# Antibody design against a tetratricopeptide repeat protein

The target is a tetratricopeptide repeat protein from the spotted fever group, or possibly one domain of it.

Target sequence: MNDYKAHLNKGLTLEKLGKYDLSLESYNKALELEPNDFETQAQIQALDMQKAKIVIIYYDYYNVHINLVIIIIIYTL

Starting antibody Fv, with heavy chain (HC) and light chain (LC) each numbered sequentially: VH: EVQLVESGGGLVQPGGSLRLSCAASGFDIDDRSMHWVRQAPGKGLEWVAAINPYFGRIYYADSVKGRFTISADTSKNTAYLQMNSLRAEDTAVYYCSRPPGSSGSGVWGQGTLVTVSS VL: DIQMTQSPSSLSASVGDRVTITCRASQDINNFLAWYQQKPGKAPKLLIYSADSLESGVPSRFSGSRSGTDFTLTISSLQPEDFATYYCQQLDWYPLTFGQGTKVEIK

Predicted complex (target, then binder):
Amino acid sequence: MNDYKAHLNKGLTLEKLGKYDLSLESYNKALELEPNDFETQAQIQALDMQKAKIVIIYYDYYNVHINLVIIIIIYTL
Amino acid sequence: EVQLVESGGGLVQPGGSLRLSCAASGFDIDDRSMHWVRQAPGKGLEWVAAINPYFGRIYYADSVKGRFTISADTSKNTAYLQMNSLRAEDTAVYYCSRPPGSSGSGVWGQGTLVTVSS
Amino acid sequence: DIQMTQSPSSLSASVGDRVTITCRASQDINNFLAWYQQKPGKAPKLLIYSADSLESGVPSRFSGSRSGTDFTLTISSLQPEDFATYYCQQLDWYPLTFGQGTKVEIK
């Protein structure tokens, strides 16, 4: 249980820092310890969708304006 | 003992507003998501909205988006459902619920009736 | 949205019968499924979580199983107090949809 919460807290901290791949790694470790935790599973899916949304924004802005995509990522979500 | 107690239901005219409350005891609502589920008279269960204060996530059923707002006050250990622009089809018993975790312990309140009628 | 197709919509059975109720998910939901019992005028009550795990205090005659996207609630020996409506709910992704329910009547 303590390892589970430690992984959750690490994941949340990394997410707030914008380190989404490392955040997902920590959340997945928490899910390995508690595989039936729908809350953590739902957060992983939400973060994966947020990553995919950021990639789409990057492709849109790359076609029009190079080098501004990162600002939008920081700005939104 | 874990308990959820709903309040704030009543009779309201179409286009009106109501605010439902769900007071939790025996656990902290900032640890788990809180959900609203409704049941129209003689009908099945319909999921309405959820809030997870820990991850900072909020979700709504399409039927209520833009009209209902879910919120939580962790200092009062209470979740809320603000219902605006109410319609006749919103008539239902509204339950608050904490879905089961990895070790179960799914909890429901007793429900509060909302009737939307002229 | 994930659709949950529950069957049958109602059934009648005698005390002691084995009863099965099924839910089919429209896509893979892993084991994120719960079964609930609701008696008239009462809130739903959790029976089974994570597809096959029995909630504390629920009689062992209730069991859940999963085969792919098909989920089954089984009552091994129906008792008079099992008269109720049963619902499945998927907990994989929002909106967290319910099956339409199965009303179980005791002969």

All structures and binding effects here are computed, not measured.

## Round 1

The swap is LC leucine 96 to valine. The leucine, in CDR-L3, only grazes target Phe38. Is there any binding benefit?

Prediction: None. It is a liability, and the starting design remains the current lead.

The variant has no reliable pose. So light a contact hardly explains the loss, though leucine may help support the neighboring residues around Phe38.

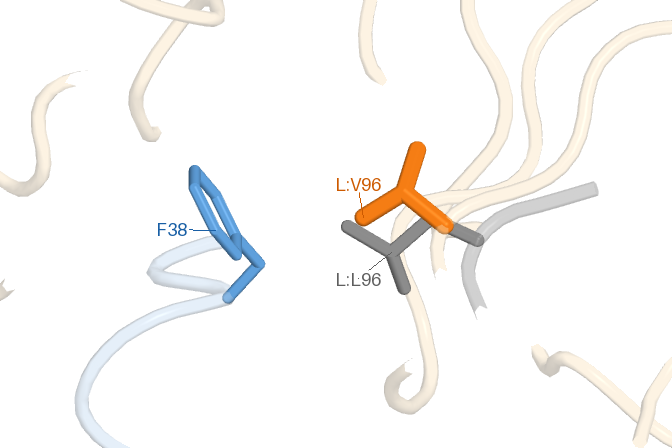
LC leucine 96 to valine beside target Phe38, with the old side chain gray, the new one orange and target residues blue. The close-ups each come from a single predicted structure, whose polar contacts are dashed; only those that persist from model to model count as bonds in the text.

## Round 2

This round pairs HC tyrosine 54 to serine with LC tyrosine 94 to tryptophan. Tyr54, in CDR-H2, lies against target Leu8 and Leu12 and hydrogen-bonds to Asn9. Tyr94, in CDR-L3, brushes target Phe38 and Ala42. Would the antibody bind better or worse?

Prediction: Worse, apparently, so neither swap is kept.

The model cannot place the variant with confidence. Serine is probably too small to cover the two leucines, but the bulkier tryptophan could also contribute.

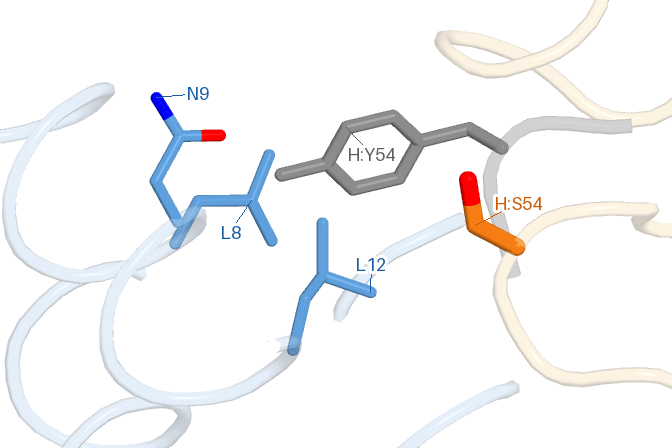
HC tyrosine 54 to serine, with target Leu8, Asn9 and Leu12.

## Round 3

The swaps are HC arginine 57 to leucine and LC leucine 91 to methionine. Arg57, in CDR-H2, forms a salt bridge with target Glu15 and hydrogen bonds with Gln43 and Gln50. Leu91, in CDR-L3, rests on target Phe38. Does binding go down?

Prediction: Yes, it goes down, and the current lead stands.

The pose is uncertain. A leucine side chain can make none of arginine's polar bonds, which is a likely cause, although the methionine's effect cannot be separated out.

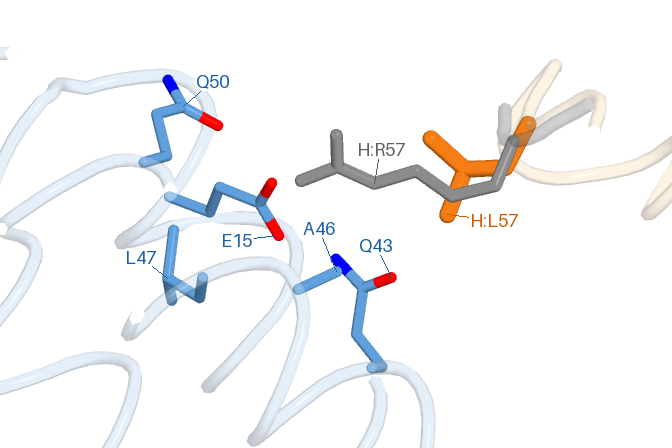
HC arginine 57 to leucine, overlaid on the earlier pose, with target Glu15, Gln43 and Gln50.

## Round 4

Here HC serine 33 to tyrosine comes with LC tyrosine 94 to histidine. Ser33, in CDR-H1, hydrogen-bonds to target Glu39 through both backbone and side chain, while Tyr94 lightly touches target Phe38 and Ala42. In what direction, if any, would binding move?

Prediction: Downward. Both swaps are dropped.

No dependable pose emerges. Tyrosine retains a hydroxyl but holds it much farther from the backbone, perhaps overshooting Glu39. The histidine's share is unknown.

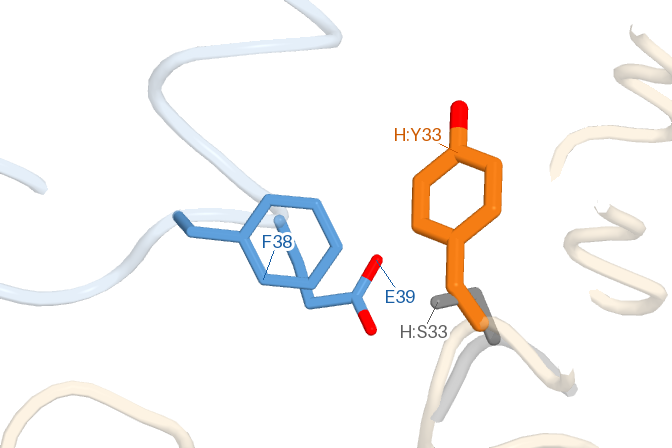
HC serine 33 to tyrosine, overlaid on the earlier pose, with target Phe38 and Glu39.

## Round 5

The swap is HC serine 102 to arginine. This CDR-H3 serine sits against Glu34 and Asn36 in a target loop and hydrogen-bonds to the backbone of Asp37. Before it goes on the order sheet, does it hurt binding?

Prediction: Yes, binding suffers, and the serine stays.

The variant's placement is unclear. A positive charge looks attractive beside two acidic residues, but a close approach to the target backbone may leave room only for a small side chain.

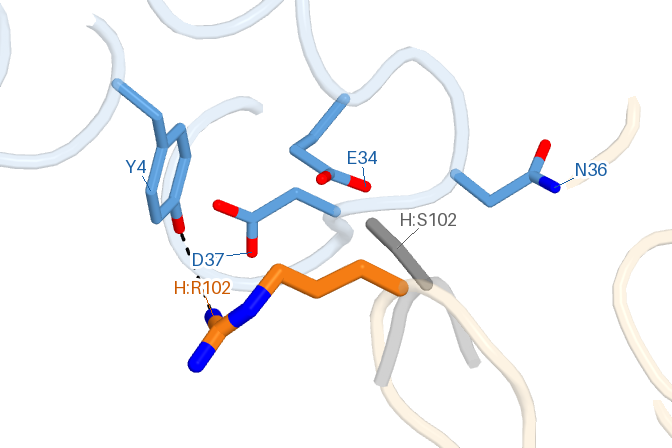
HC serine 102 to arginine, with target Glu34, Asn36 and Asp37.

## Round 6

The swap is LC leucine 91 to glutamate, at a position that contacts target Phe38. Is the variant affinity-enhancing, affinity-reducing or neutral?

Prediction: Affinity-reducing. The current lead is unchanged.

There is no trustworthy pose to inspect. Glutamate would put a charge against an aromatic face, probably giving up water without finding a polar partner.

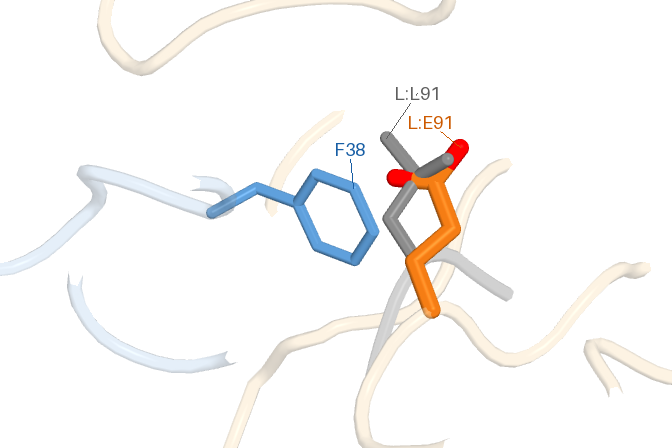
LC leucine 91 to glutamate, with target Phe38.

## Round 7

HC serine 33 to tyrosine returns, now with LC leucine 91 to arginine. The serine bonds to target Glu39, and the leucine lies on target Phe38. Does this pair bring any binding benefit?

Prediction: None. The pair is a liability and is set aside.

The model settles on no clear pose. Either swap could be responsible, since one crowds a short hydrogen-bonding site and the other adds charge to a nonpolar contact.

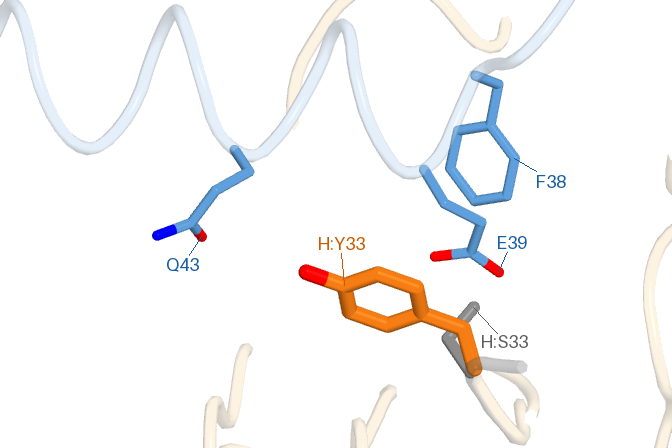
HC serine 33 to tyrosine, overlaid on the earlier pose, with target Phe38, Glu39 and Gln43.

## Round 8

The swap is LC phenylalanine 32 to aspartate. This CDR-L1 ring covers target Asn36, Phe38 and Gln41. Would binding be better or worse afterward?

Prediction: Worse, so the starting design is still the current lead.

The pose is again unreliable. Aspartate lacks the ring's broad surface and brings negative charge near target Asp37, and both could count against it.

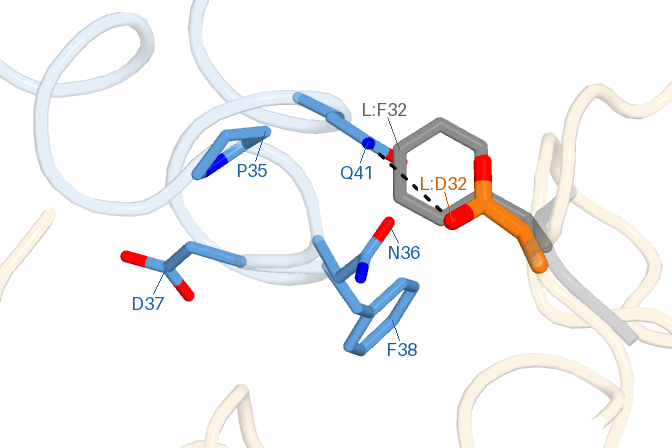
LC phenylalanine 32 to aspartate, with target Asn36, Asp37, Phe38 and Gln41.

## Round 9

The swap is LC aspartate 92 to tyrosine, in CDR-L3. The aspartate's backbone hydrogen-bonds to target Gln41 and Gln45, and its side chain also bonds to Gln41. Does binding drop?

Prediction: No, it rises sharply instead. This variant becomes the current lead.

Tyr92 keeps the backbone bonds and trades the side-chain bond for packing against both glutamines. Glutamine's flat amide and methylene groups can lie against a ring, and that contact seems worth more than the aspartate's bond.

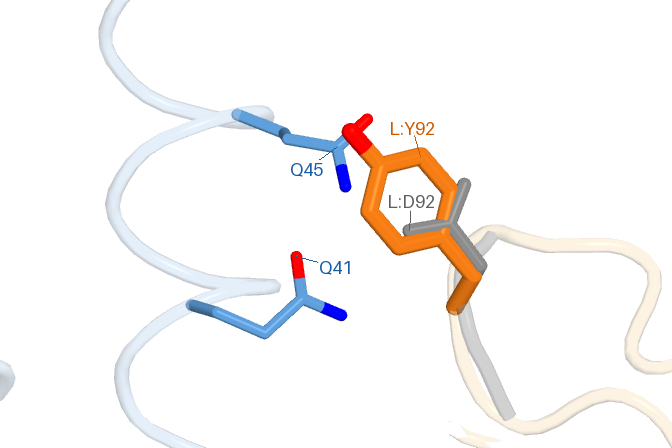
LC aspartate 92 to tyrosine, with target Gln41 and Gln45.

## Round 10

This round combines HC serine 33 to asparagine with HC serine 102 to histidine. Ser33 bonds to target Glu39, while Ser102 touches target Asn36 and bonds to the Asp37 backbone. Which way, if any, does binding move?

Prediction: Steeply downward. Both serines stay.

No convincing pose is found. Both replacements can form hydrogen bonds, so size or geometry is the likelier problem. That fits the earlier losses with larger residues at these positions, without showing which matters more here.

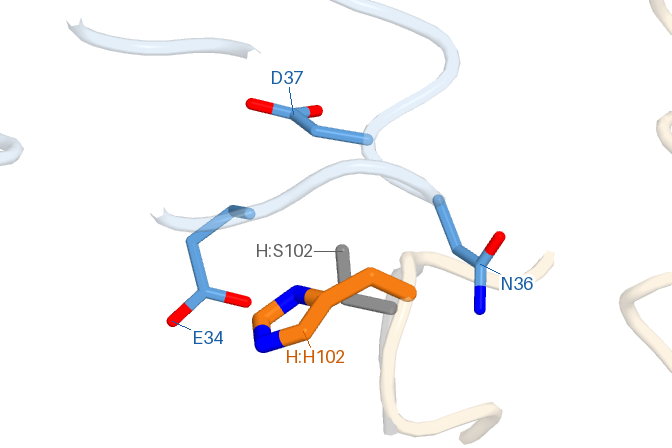
HC serine 102 to histidine, overlaid on the earlier pose, with target Glu34, Asn36 and Asp37.

## Round 11

The swaps are LC serine 50 to aspartate and LC tyrosine 92 to isoleucine. Ser50, in CDR-L2, touches target Asn36. Tyr92 lies along target Gln41 and Gln45 and bonds to them through its backbone. Would ordering this pair cost any binding?

Prediction: Yes, binding suffers badly, and the current lead holds.

The complex cannot be modelled confidently. Branched isoleucine may be a poor substitute for a flat ring, and aspartate adds charge near an already acidic target loop. Either could explain the drop.

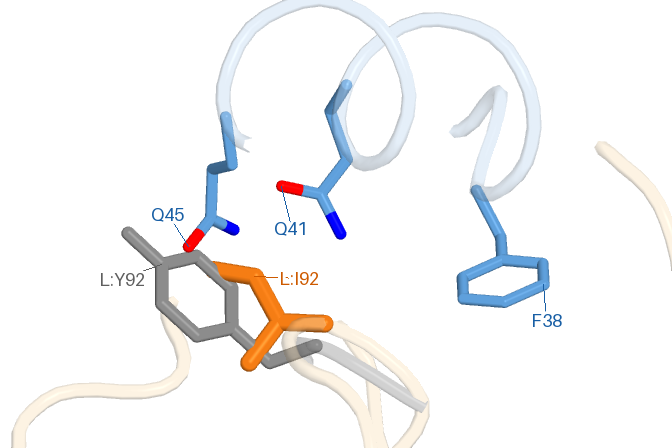
LC tyrosine 92 to isoleucine, overlaid on the earlier pose, with target Phe38, Gln41 and Gln45.

## Round 12

Here LC phenylalanine 32 to tyrosine joins LC serine 53 to lysine. Phe32 contacts target Asn36, Phe38 and Gln41, while Ser53, in CDR-L2, has no consistent target contact. Does the pair enhance affinity, reduce it or leave it alone?

Prediction: It enhances affinity, and both swaps enter the current lead.

Tyr32 preserves the ring contacts and adds a hydrogen bond to the backbone of target Pro35. Lys53 just reaches target Asn36. Elsewhere, HC Ser102 gains packing against target Glu34, and LC Leu91 gains a backbone bond to target Gln41. The new hydroxyl is a plausible cause, but lysine's charge may also suit the acidic loop.

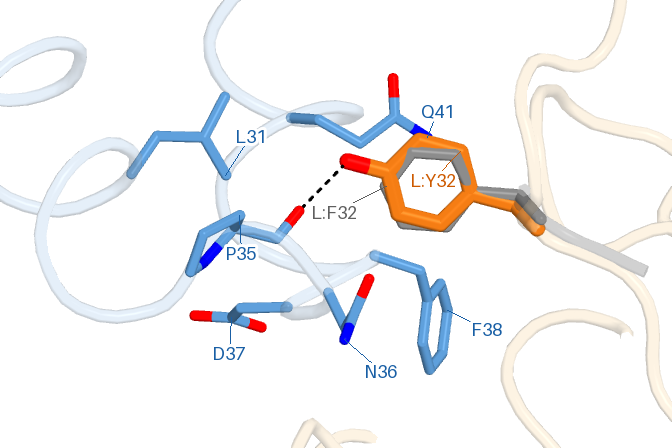
LC phenylalanine 32 to tyrosine, with target Pro35, Asn36, Phe38 and Gln41.

## Round 13

The swaps are HC tyrosine 54 to leucine and HC proline 99 to valine. Tyr54 covers target Leu8 and Leu12 and now bonds to both the backbone and side chain of Asn9. Pro99, in CDR-H3, rests on target Phe38. Is there anything to gain in binding?

Prediction: No, the pair is a liability and is discarded.

Leu54 merely skims Leu12, while Val99 still meets Phe38. Packing shifts elsewhere too: HC Phe55 gains target Leu12 but loses Thr40, and LC Tyr94 and Leu96 close on Phe38 as LC Tyr32 leaves it. The lost Tyr54 contacts are the most evident explanation, though valine may contribute.

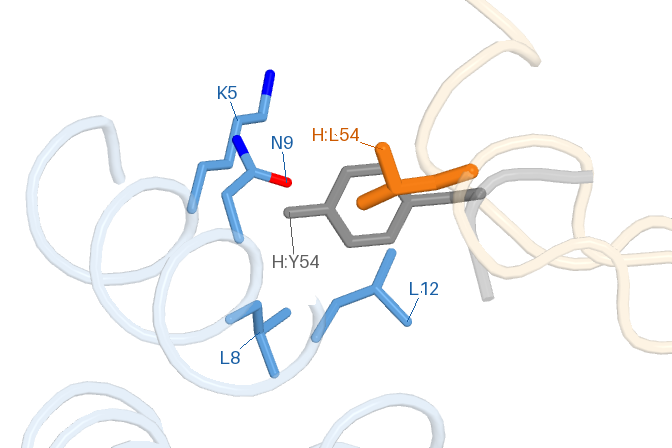
HC tyrosine 54 to leucine, with target Leu8, Asn9 and Leu12.

## Round 14

This round pairs HC phenylalanine 55 to leucine with LC leucine 91 to phenylalanine. Phe55, in CDR-H2, nestles among target Tyr27, Glu39, Thr40 and Gln43. Leu91 contacts target Phe38 and bonds to Gln41 through its backbone. Better or worse binding?

Prediction: Much worse. The current lead remains.

The pose is too uncertain to read. Leucine may underfill the space at HC 55, or phenylalanine may overfill the space at LC 91.

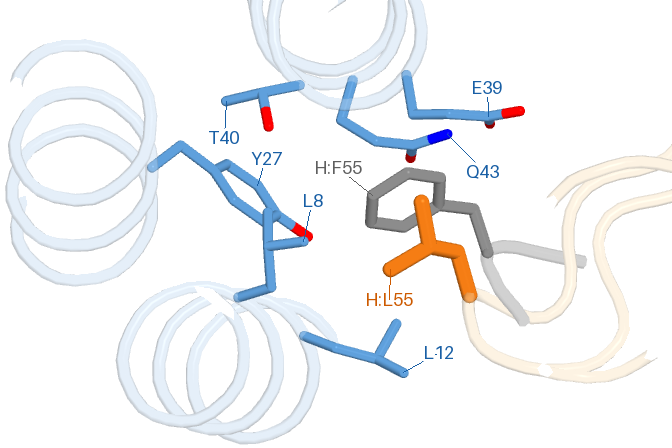
HC phenylalanine 55 to leucine, with target Tyr27, Glu39, Thr40 and Gln43.

## Round 15

The swaps are HC arginine 32 to asparagine and HC tyrosine 54 to phenylalanine. Arg32, in CDR-H1, makes faint contact with target Glu39. Tyr54 spans target Leu8 and Leu12 and bonds to Asn9. Does binding decline?

Prediction: Yes, it declines, and neither swap carries forward.

Phe54 holds the leucines but loses the Asn9 bonds, and Asn32 has no lasting contact. HC Ser33 also loses its backbone bond to Glu39, and HC Arg57 its packing against target Gln43. The tyrosine hydroxyl probably matters, but removing a positive charge near Glu39 could matter too.

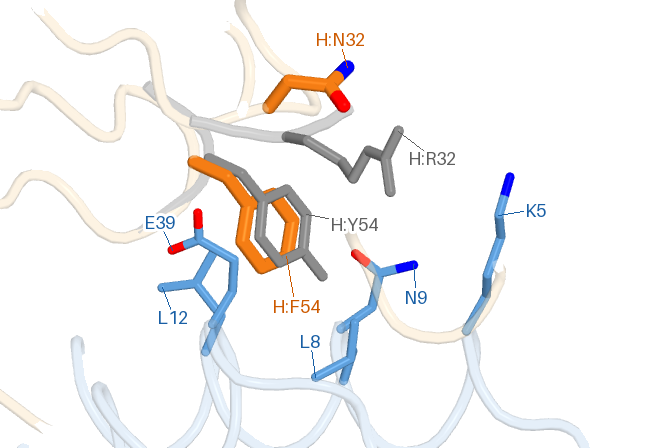
HC tyrosine 54 to phenylalanine and HC arginine 32 to asparagine, with target Leu8, Asn9, Leu12 and Glu39.

## Round 16

Here LC serine 50 to glycine comes with LC tyrosine 94 to asparagine. Ser50 sits against target Asn36, and Tyr94 grazes target Phe38 and Ala42. In what direction, if any, does binding shift?

Prediction: Far downward, leaving the current lead in place.

Gly50 loses its contact. Asn94 bonds to target Gln45 through backbone and side chain, and HC Tyr59 bonds to the target Ala42 backbone. However, HC Tyr54 loses its bond to the target Asn9 backbone, HC Phe55 leaves target Thr40, and HC Arg57 releases target Gln50. The new bonds apparently cannot make up for a looser CDR-H2 and the lost Asn36 contact.

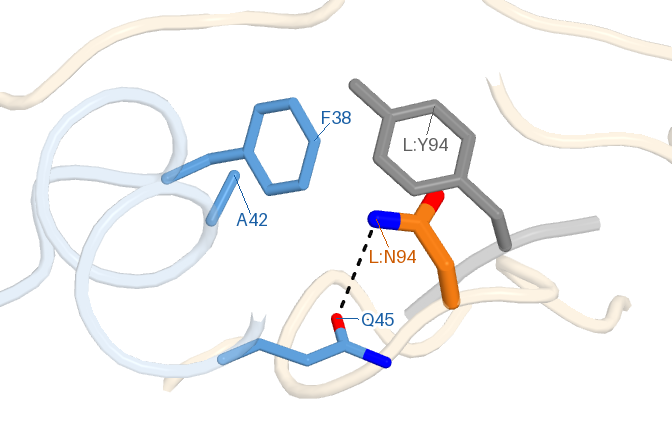
LC tyrosine 94 to asparagine, with target Phe38, Ala42 and Gln45.

## Round 17

The swaps are HC methionine 34 to isoleucine, in CDR-H1, and HC proline 53 to leucine, in CDR-H2. Neither original residue makes steady contact with the target. Before they are ordered, do they hurt binding?

Prediction: No, together they actually help, and the variant becomes the current lead.

Neither new residue makes steady contact either, so contacts do not explain the gain. The swaps neighbor HC Ser33, Asn52 and Tyr54 and might help position them.

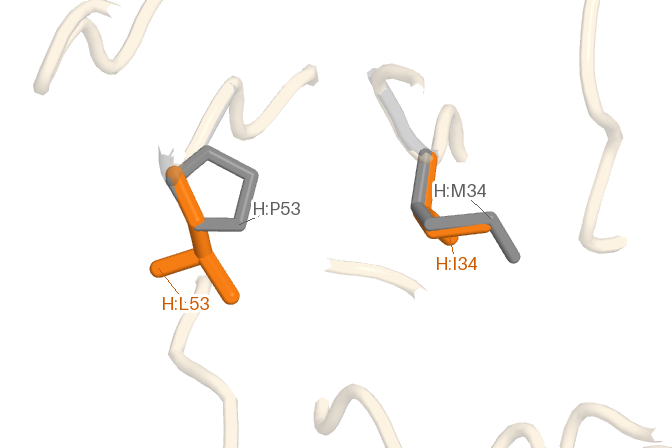
HC methionine 34 to isoleucine and HC proline 53 to leucine, with no target residue close enough to draw.

## The best design

The round 17 design is the best overall, with a confidently modelled interface and far better predicted binding than the start. It carries HC Ile34 and Leu53, and LC Tyr32, Lys53 and Tyr92.

Final sequence: VH: EVQLVESGGGLVQPGGSLRLSCAASGFDIDDRSIHWVRQAPGKGLEWVAAINLYFGRIYYADSVKGRFTISADTSKNTAYLQMNSLRAEDTAVYYCSRPPGSSGSGVWGQGTLVTVSS VL: DIQMTQSPSSLSASVGDRVTITCRASQDINNYLAWYQQKPGKAPKLLIYSADKLESGVPSRFSGSRSGTDFTLTISSLQPEDFATYYCQQLYWYPLTFGQGTKVEIK

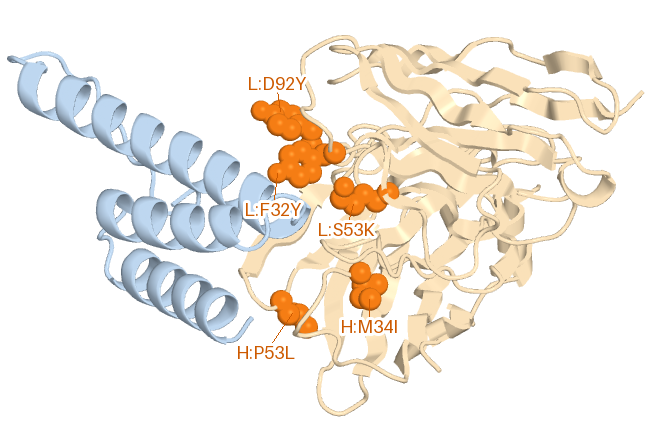
The final complex, with the target pale blue, the antibody pale orange and side chains that differ from the start as orange spheres.

## What this target wants

Around target Phe38, the predictions favor uncharged packing from HC Pro99, LC Leu91 and LC Tyr32, whose hydroxyl also reaches the Pro35 backbone. Along the same helix they favor flat rings: LC Tyr92 against Gln41 and Gln45 is the clearest single gain, and LC Trp93, never varied, covers Ala42, Gln45, Ala46 and Met49.

Target Glu39 and the loop from Glu34 to Asp37 appear to suit small polar partners. HC Ser33 and Asn52 bond to Glu39, while HC Ser102, LC Asn31 and LC Ser50 meet the loop.

In CDR-H2, the favored set is Tyr54, with ring and hydroxyl for target Leu8, Asn9 and Leu12; Phe55 beside target Tyr27; and Arg57 for target Glu15, Gln43 and Gln50. These preferences rest on paired swaps and are less certain.

The predictions argue against acidic residues at LC 32 and 91, larger residues at HC 33 and 102, and shortening LC Leu96. Every pair that replaces LC Tyr94 also loses ground, so even light contacts deserve care.